# Nanobody substitutions against an F5/8 type C domain-containing protein

The target is an F5/8 type C domain-containing protein from unclassified Bacteroidota.

Target sequence: MAVLISSCGNEKKDENKTDKDTTKTEKPKKEVKKDEAASMDKEFKADKNGQWAIAAEASSSYAGKATGKTASWSADQMIGAPDVDKYGDNGKAWASAEQDLGNEWVMLSYEKPVYATEVRIRMTYNPGAVARIELRDVNGKIIEVYNAKDTKKYNGKIAWFVTTFEKTKTLVKDVKITLDSKGVSGWNEIDAVQLVGTAE

Starting nanobody, numbered sequentially rather than by an antibody scheme: QVQLVESGGGLVQAGGSLRLSCAASGSTFSDAVVGWYRQAPGKQRELVAAINYRGYTNYADSVKGRFTLSRDNAKNTVYLQMNSLKPEDTAVYYCNVQDYGDYWGQGTQVTVSS

Here is the predicted structure of the unmutated complex.
Amino acid sequence: MAVLISSCGNEKKDENKTDKDTTKTEKPKKEVKKDEAASMDKEFKADKNGQWAIAAEASSSYAGKATGKTASWSADQMIGAPDVDKYGDNGKAWASAEQDLGNEWVMLSYEKPVYATEVRIRMTYNPGAVARIELRDVNGKIIEVYNAKDTKKYNGKIAWFVTTFEKTKTLVKDVKITLDSKGVSGWNEIDAVQLVGTAE
Amino acid sequence: QVQLVESGGGLVQAGGSLRLSCAASGSTFSDAVVGWYRQAPGKQRELVAAINYRGYTNYADSVKGRFTLSRDNAKNTVYLQMNSLKPEDTAVYYCNVQDYGDYWGQGTQVTVSS
Repeated sequence: MAVLISSCGNEKKDENKTDKDTTKTEKPKKEVKKDEAASMDKEFKADKNGQWAIAAEASSSYAGKATGKTASWSADQMIGAPDVDKYGDNGKAWASAEQDLGNEWVMLSYEKPVYATEVRIRMTYNPGAVARIELRDVNGKIIEVYNAKDTKKYNGKIAWFVTTFEKTKTLVKDVKITLDSKGVSGWNEIDAVQLVGTAE
Repeated sequence: QVQLVESGGGLVQAGGSLRLSCAASGSTFSDAVVGWYRQAPGKQRELVAAINYRGYTNYADSVKGRFTLSRDNAKNTVYLQMNSLKPEDTAVYYCNVQDYGDYWGQGTQVTVSS
């Protein structure tokens, strides 16, 4: 099950354990204008089981042959932790050479092979195009962990696309993401991809 | 290497038009991402418009529909046509060329009076 419930994020069911009849008030919640992506940024950056990519490739890039973190819109913009600070077209994110062409893909590589449990994709412009996520283990085996149409509504904000799955049986070190760029108008931009897992 | 000369800036009334030019010398302009950035006093430099090696343009949301980026590869020149100018467009405009390196012009001032 790869689709994240992005509206609230991990609100648990009310079925896990009933408490006694108490009148305790929930502590005040600063909910009025909560930036869900900013909260998730903080959580994910602190996650010691999360890795940020050390290398990236793409089917195409707006940057053409230019590479490196200084090359606006290059695949290398997906290396490392998030650095796009607000929603919109931003050269610190990867963009394809053409908008809305159809299938585009990106490939992220990681320093430490892990038994993976989660992939987190930070979509910084025109989110909703993620169509397939595949892992590649150290022996070259492909493990598909997401293949569906994203039907979630996005409100012009940076969003995390989070896919959680059963821990892989083998160590993985690469993540390939396929985008349906024709299905979501405009450039579909990504600035970071986190691989979550453990060495054991 | 690549040398960039901007021109076409100046003072204009709100609602008016200007055309900026950036002429490049030294390298294969047609393989680069070329564009314009602007910086108002006390603000960060921001993207205005870019055109990539395949001819696809992108624009900042604040200028869409008012500004048009074009290139003339024969003259190694990129143009920014700025229409319906607003005081908020007042800034120094910098030409940028990105291929194997990242090159910037010295900037040209655009001032839009109300």

All structures and binding effects described here are computed predictions, not measurements.

## 1. Y to E at position 53

Substituting Y to E at position 53, in CDR2, gives a design that outperforms the starting nanobody in silico. Y53 lies against target A63, G64 and A97, whereas E53 merely grazes target Y62 and G64. Elsewhere, binder L47, N52 and D61 gain contacts with target D89, Y62 and Y125, respectively, so the benefit may be indirect. This design becomes the parent sequence.

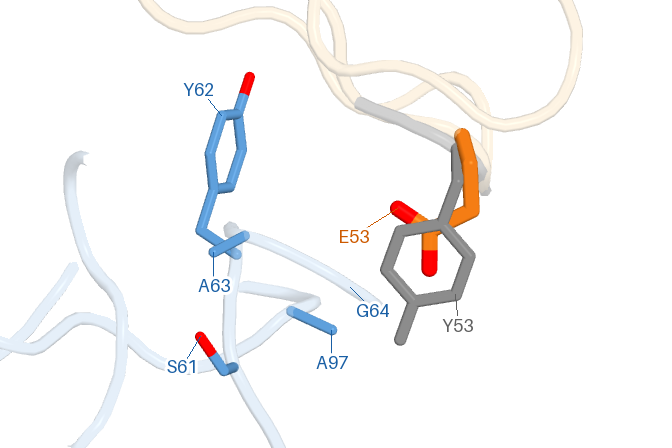
Y to E at position 53 near target Y62, G64 and A97, with the old side chain gray, the new orange and target residues blue. In every panel, a dashed line is a polar contact in that particular model; the text counts only contacts that most of the models share.

## 2. Y to F at position 100

The substitution Y to F at position 100, in CDR3, is strongly disfavored by the calculation. Y100 rests against target K65, but F100 makes no lasting contact. The missing hydroxyl suggests that this site prefers a polar group. Y100 stays.

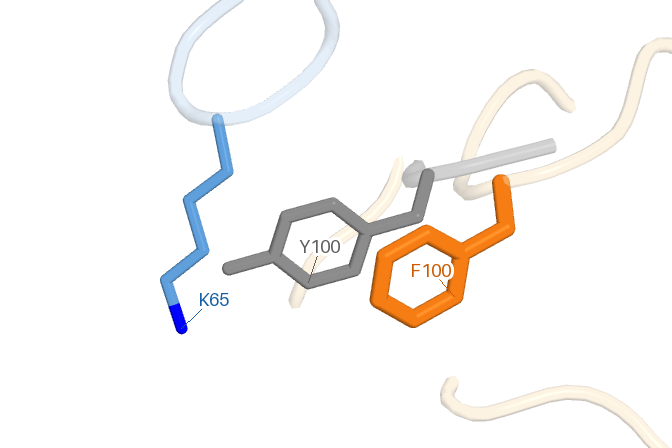
Y to F at position 100, beside target K65.

## 3. N to H at position 52

With N to H at position 52, the design is expected to be a much weaker binder. N52 sits against target Y62, hydrogen-bonding to it through backbone and to the backbone of target A97. The variant cannot be placed reliably, perhaps because the ring is too bulky. N52 is retained.

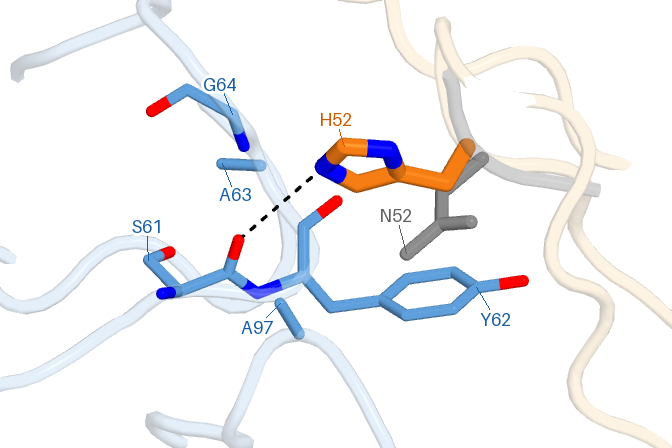
N to H at position 52, near target Y62 and A97.

## 4. N to K at position 58

N to K at position 58 is superior by the score. N58 hydrogen-bonds to target D89 and touches W187. The longer lysine runs along target Y62, W73 and W187 and forms salt bridges with D89 and E189. Its hydrocarbon stem and charged tip appear well matched to this aromatic, acidic patch. K58 joins the parent sequence.

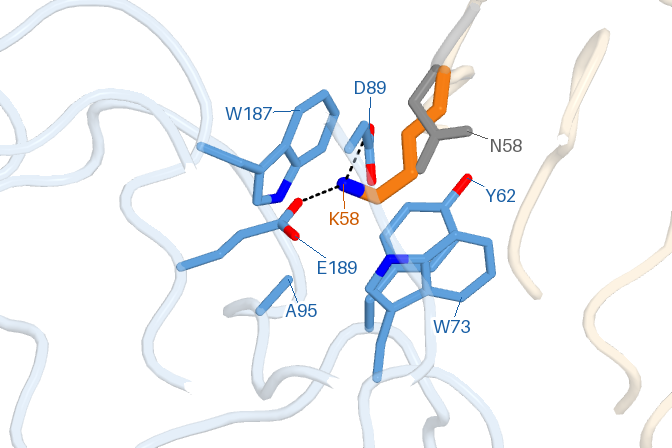
N to K at position 58, among target Y62, W73, D89, W187 and E189.

## 5. D to Y at position 99

The design with D to Y at position 99 underperforms in silico. D99 only brushes target A66, while the tyrosine settles against target K65. The added contact does not explain the decline, though losing an acid near a lysine might. D99 is kept.

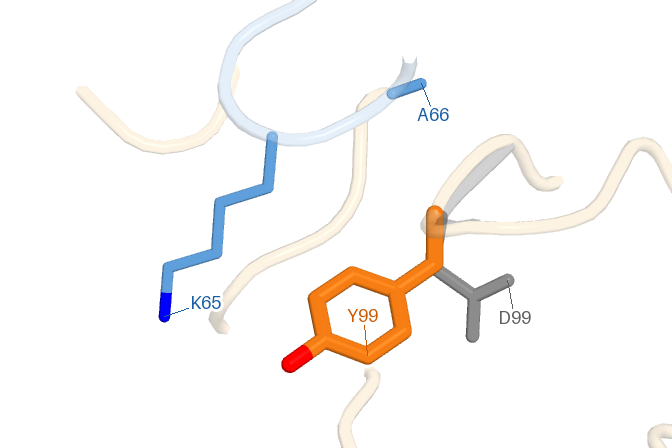
D to Y at position 99, near target K65 and A66.

## 6. E to Y at position 53

Reverting E to Y at position 53 is disfavored by the calculation. Unlike the loosely engaged glutamate, tyrosine contacts target G64 and A97 and hydrogen-bonds to the backbone of S61. Closer contact again fails to help, and E53 remains.

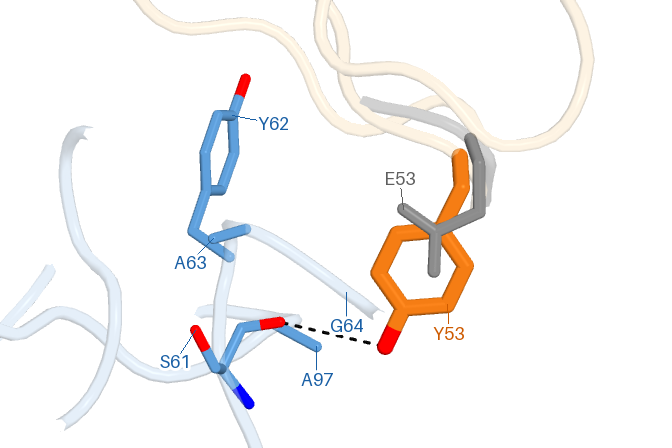
E to Y at position 53, near target S61, G64 and A97.

## 7. Y to F at position 56

Y to F at position 56 performs about equally in silico. Phenylalanine preserves the backbone hydrogen bond to target Y62 and the contacts with E98 and W187. The hydrogen bond to E98 disappears, so it seems dispensable. The parent sequence keeps Y56.

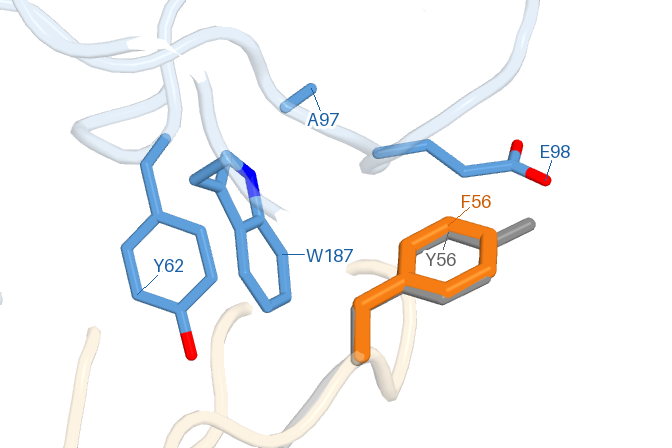
Y to F at position 56, near target Y62, E98 and W187.

## 8. R to S at position 54 and D to A at position 99

Combining R to S at position 54 with D to A at position 99 is far inferior by the score. In the parent sequence, R54 leans on target A97 and D99 skims target A66. The variant has no dependable modelled placement, and neither substitution can be blamed individually. Both are dropped.

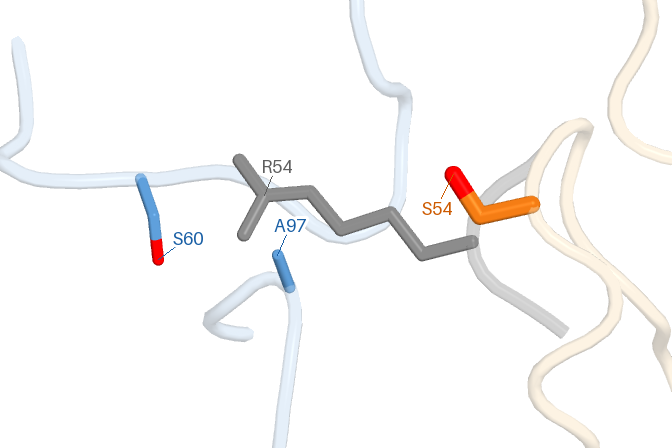
R to S at position 54, near target S60 and A97.

## 9. E to L at position 53

After E to L at position 53, the design is expected to be a much weaker binder. Leucine presses against target G64, which glutamate only grazes, and binder R54 gains a salt bridge with target E98. These contacts do not explain the loss. With tyrosine also behind glutamate, the position seems to prefer charge to hydrophobic bulk. E53 stays.

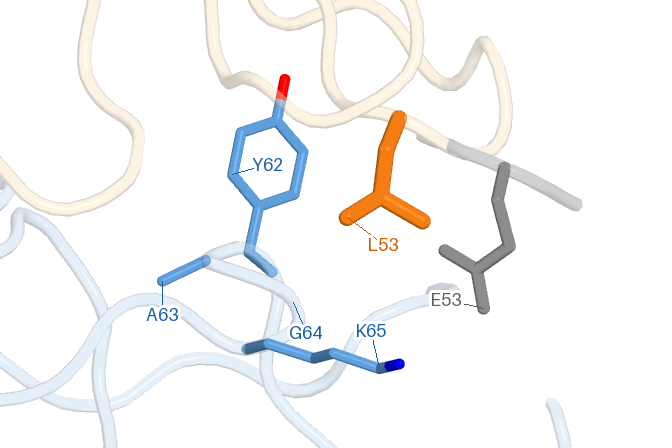
E to L at position 53, near target Y62, G64 and K65.

## 10. Y to K at position 56 and D to Y at position 99

Together, Y to K at position 56 and D to Y at position 99 underperform in silico. K56 keeps tyrosine's contacts with target Y62, E98 and W187, apart from the hydrogen bond to E98, with which binder R54 now forms a salt bridge. Y99 again meets target K65. Since Y99 is unfavorable alone, it may account for the decline. Neither substitution is adopted.

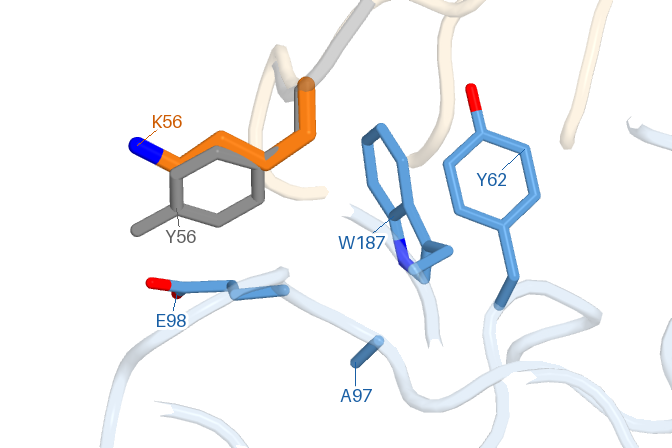
Y to K at position 56, near target Y62, E98 and W187.

## 11. T to I at position 57

The calculation is essentially indifferent to T to I at position 57. Both residues make only glancing contact with target Y62 and W187, suggesting that this side chain contributes little. T57 is retained.

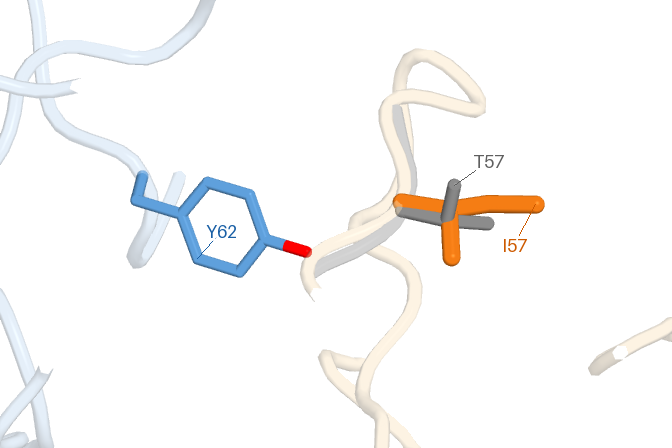
T to I at position 57, beside target Y62.

## 12. K to E at position 58

K to E at position 58 underperforms by a wide margin in silico. K58 pairs with target D89 and E189, whereas the variant yields no trustworthy binding arrangement. Repulsion between glutamate and those acids is the likely cause. K58 stays.

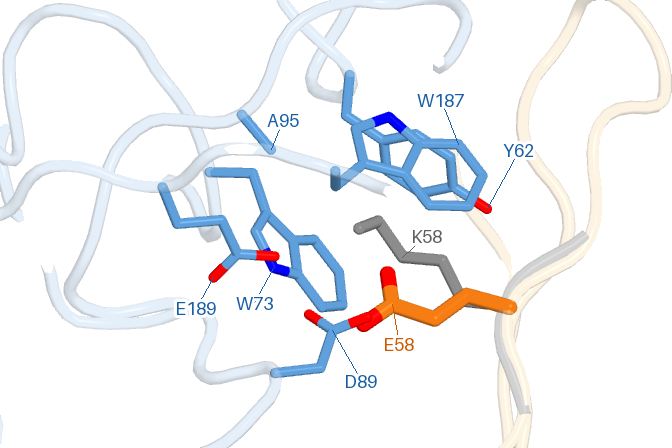
K to E at position 58 near target D89, W187 and E189, with the variant laid onto the parent's pose.

## 13. Y to K at position 56 and Y to E at position 100

With Y to K at position 56 and Y to E at position 100, the design is expected to be a stronger binder. K56 retains the backbone hydrogen bond to target Y62 and lies against E98 and W187, while binder R54 gains a salt bridge with E98. E100 gives up tyrosine's contact with target K65 and finds no stable replacement.

Each new charge is opposite to that of a nearby target residue, which could explain why glutamate is tolerated at position 100 when phenylalanine is not. Neither substitution is tested alone, so they share the credit, and both enter the parent sequence.

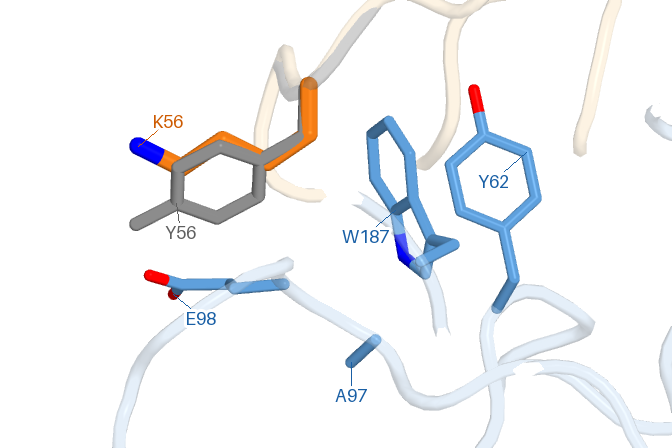
Y to K at position 56, beside target Y62, A97, E98 and W187.

## 14. R to V at position 54

R to V at position 54 is inferior by the score. Arginine lies along target A97 and E98 and forms a salt bridge with the latter, but valine scarcely reaches either. Both length and charge probably matter, and R54 is kept.

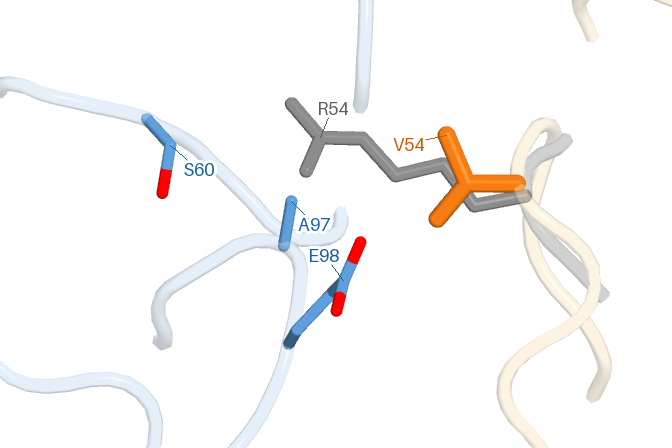
R to V at position 54, near target A97 and E98.

## 15. D to E at position 99 and D to G at position 102

The calculation disfavors D to E at position 99 combined with D to G at position 102. The aspartates' faint contacts with target A66 and T70 vanish. Binder D31 also loses a salt bridge with target K65, N52 its backbone hydrogen bond to Y62, and Q98 its contact with A66. The aspartates may support the loop's shape, though their roles cannot be separated. Both remain.

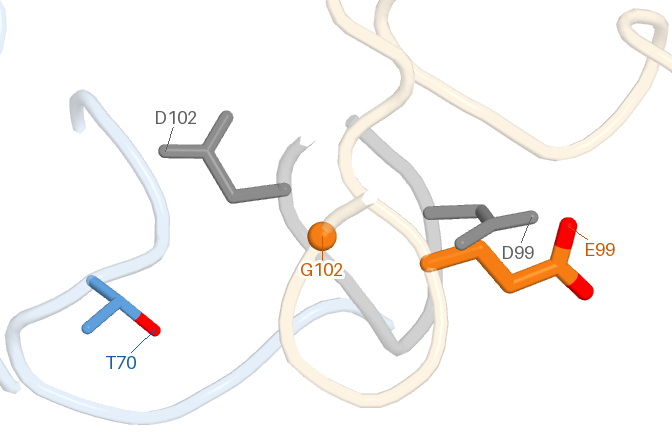
D to E at position 99 and D to G at position 102, with target T70.

## 16. K to Y at position 56 and K to N at position 58

Reverting K to Y at position 56 and K to N at position 58 gives a design expected to be a weaker binder. Y56 regains its hydrogen bond to target E98, and N58 makes one to Y62. However, position 58 loses target W73, D89 and E189, and the salt bridges of binder D31 and R54 break. The result agrees with the earlier benefit of K58 but does not isolate K56. Both lysines stay.

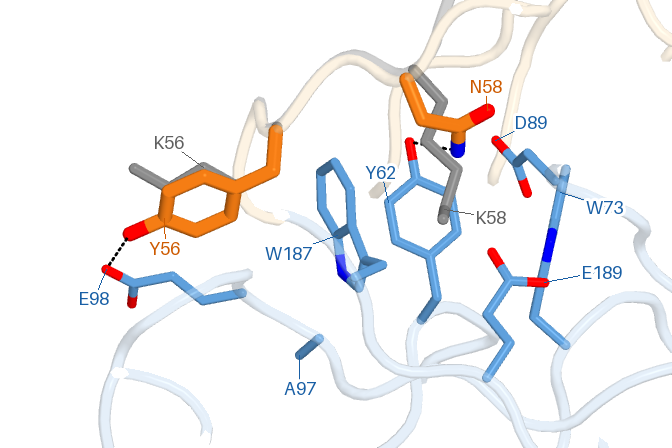
K to Y at position 56 and K to N at position 58, near target Y62, D89, E98, W187 and E189.

## 17. N to S at position 52

N to S at position 52 is about level with the parent sequence by the score. Serine maintains the contact and backbone hydrogen bond with target Y62 but drops the bond to A97. Given the histidine result, small size appears more important than that bond. N52 is retained.

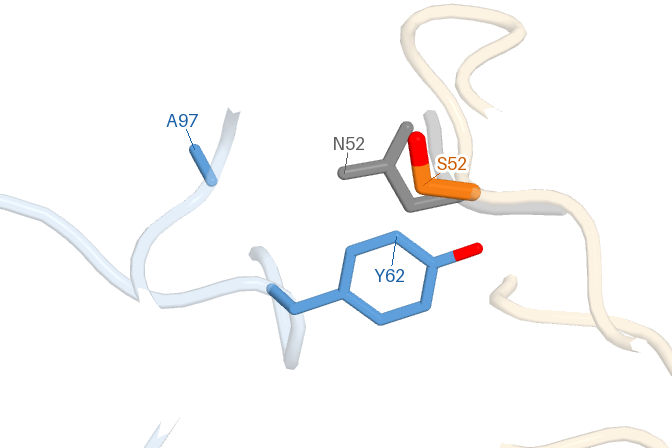
N to S at position 52, near target Y62 and A97.

## The final design and what the target favors

The best design is design 13, carrying Y to E at position 53, Y to K at position 56, N to K at position 58 and Y to E at position 100. It far outperforms the starting nanobody in silico, and its interface is predicted with confidence.

Final sequence: QVQLVESGGGLVQAGGSLRLSCAASGSTFSDAVVGWYRQAPGKQRELVAAINERGKTKYADSVKGRFTLSRDNAKNTVYLQMNSLKPEDTAVYYCNVQDEGDYWGQGTQVTVSS

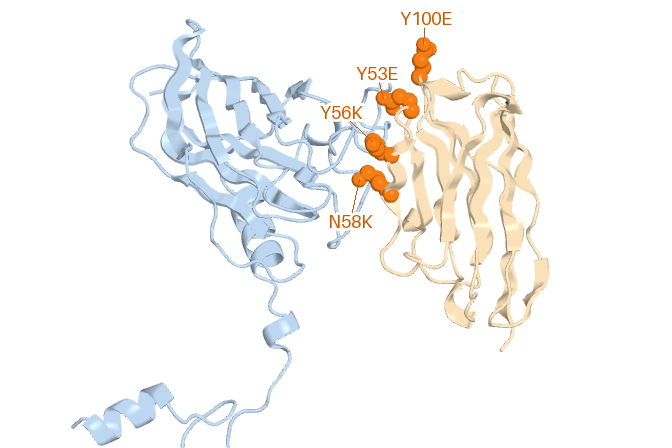
The final complex, with the target pale blue, the binder pale orange and the side chains that differ from the start as orange spheres.

CDR2 carries much of the modelled interface, with binder A50, N52 and K56 making backbone hydrogen bonds to target Y62. Binder D31, V33, L47 and Q98, none of them varied, add contacts with target K65, A63, W73 and S72, respectively.

The predictions favor long, positive side chains facing the target's acids: K58 toward D89 and E189, and R54 toward E98. They favor a small polar residue at binder position 52, glutamate at 53, and keeping the aspartates at 99 and 102. Position 56 accepts tyrosine or phenylalanine, with lysine favored in combination with E100. They disfavor an acid at 58, histidine at 52, valine at 54, leucine or tyrosine at 53, tyrosine at 99 and phenylalanine at 100. Overall, complementary charge appears to serve this target better than added hydrophobic contact.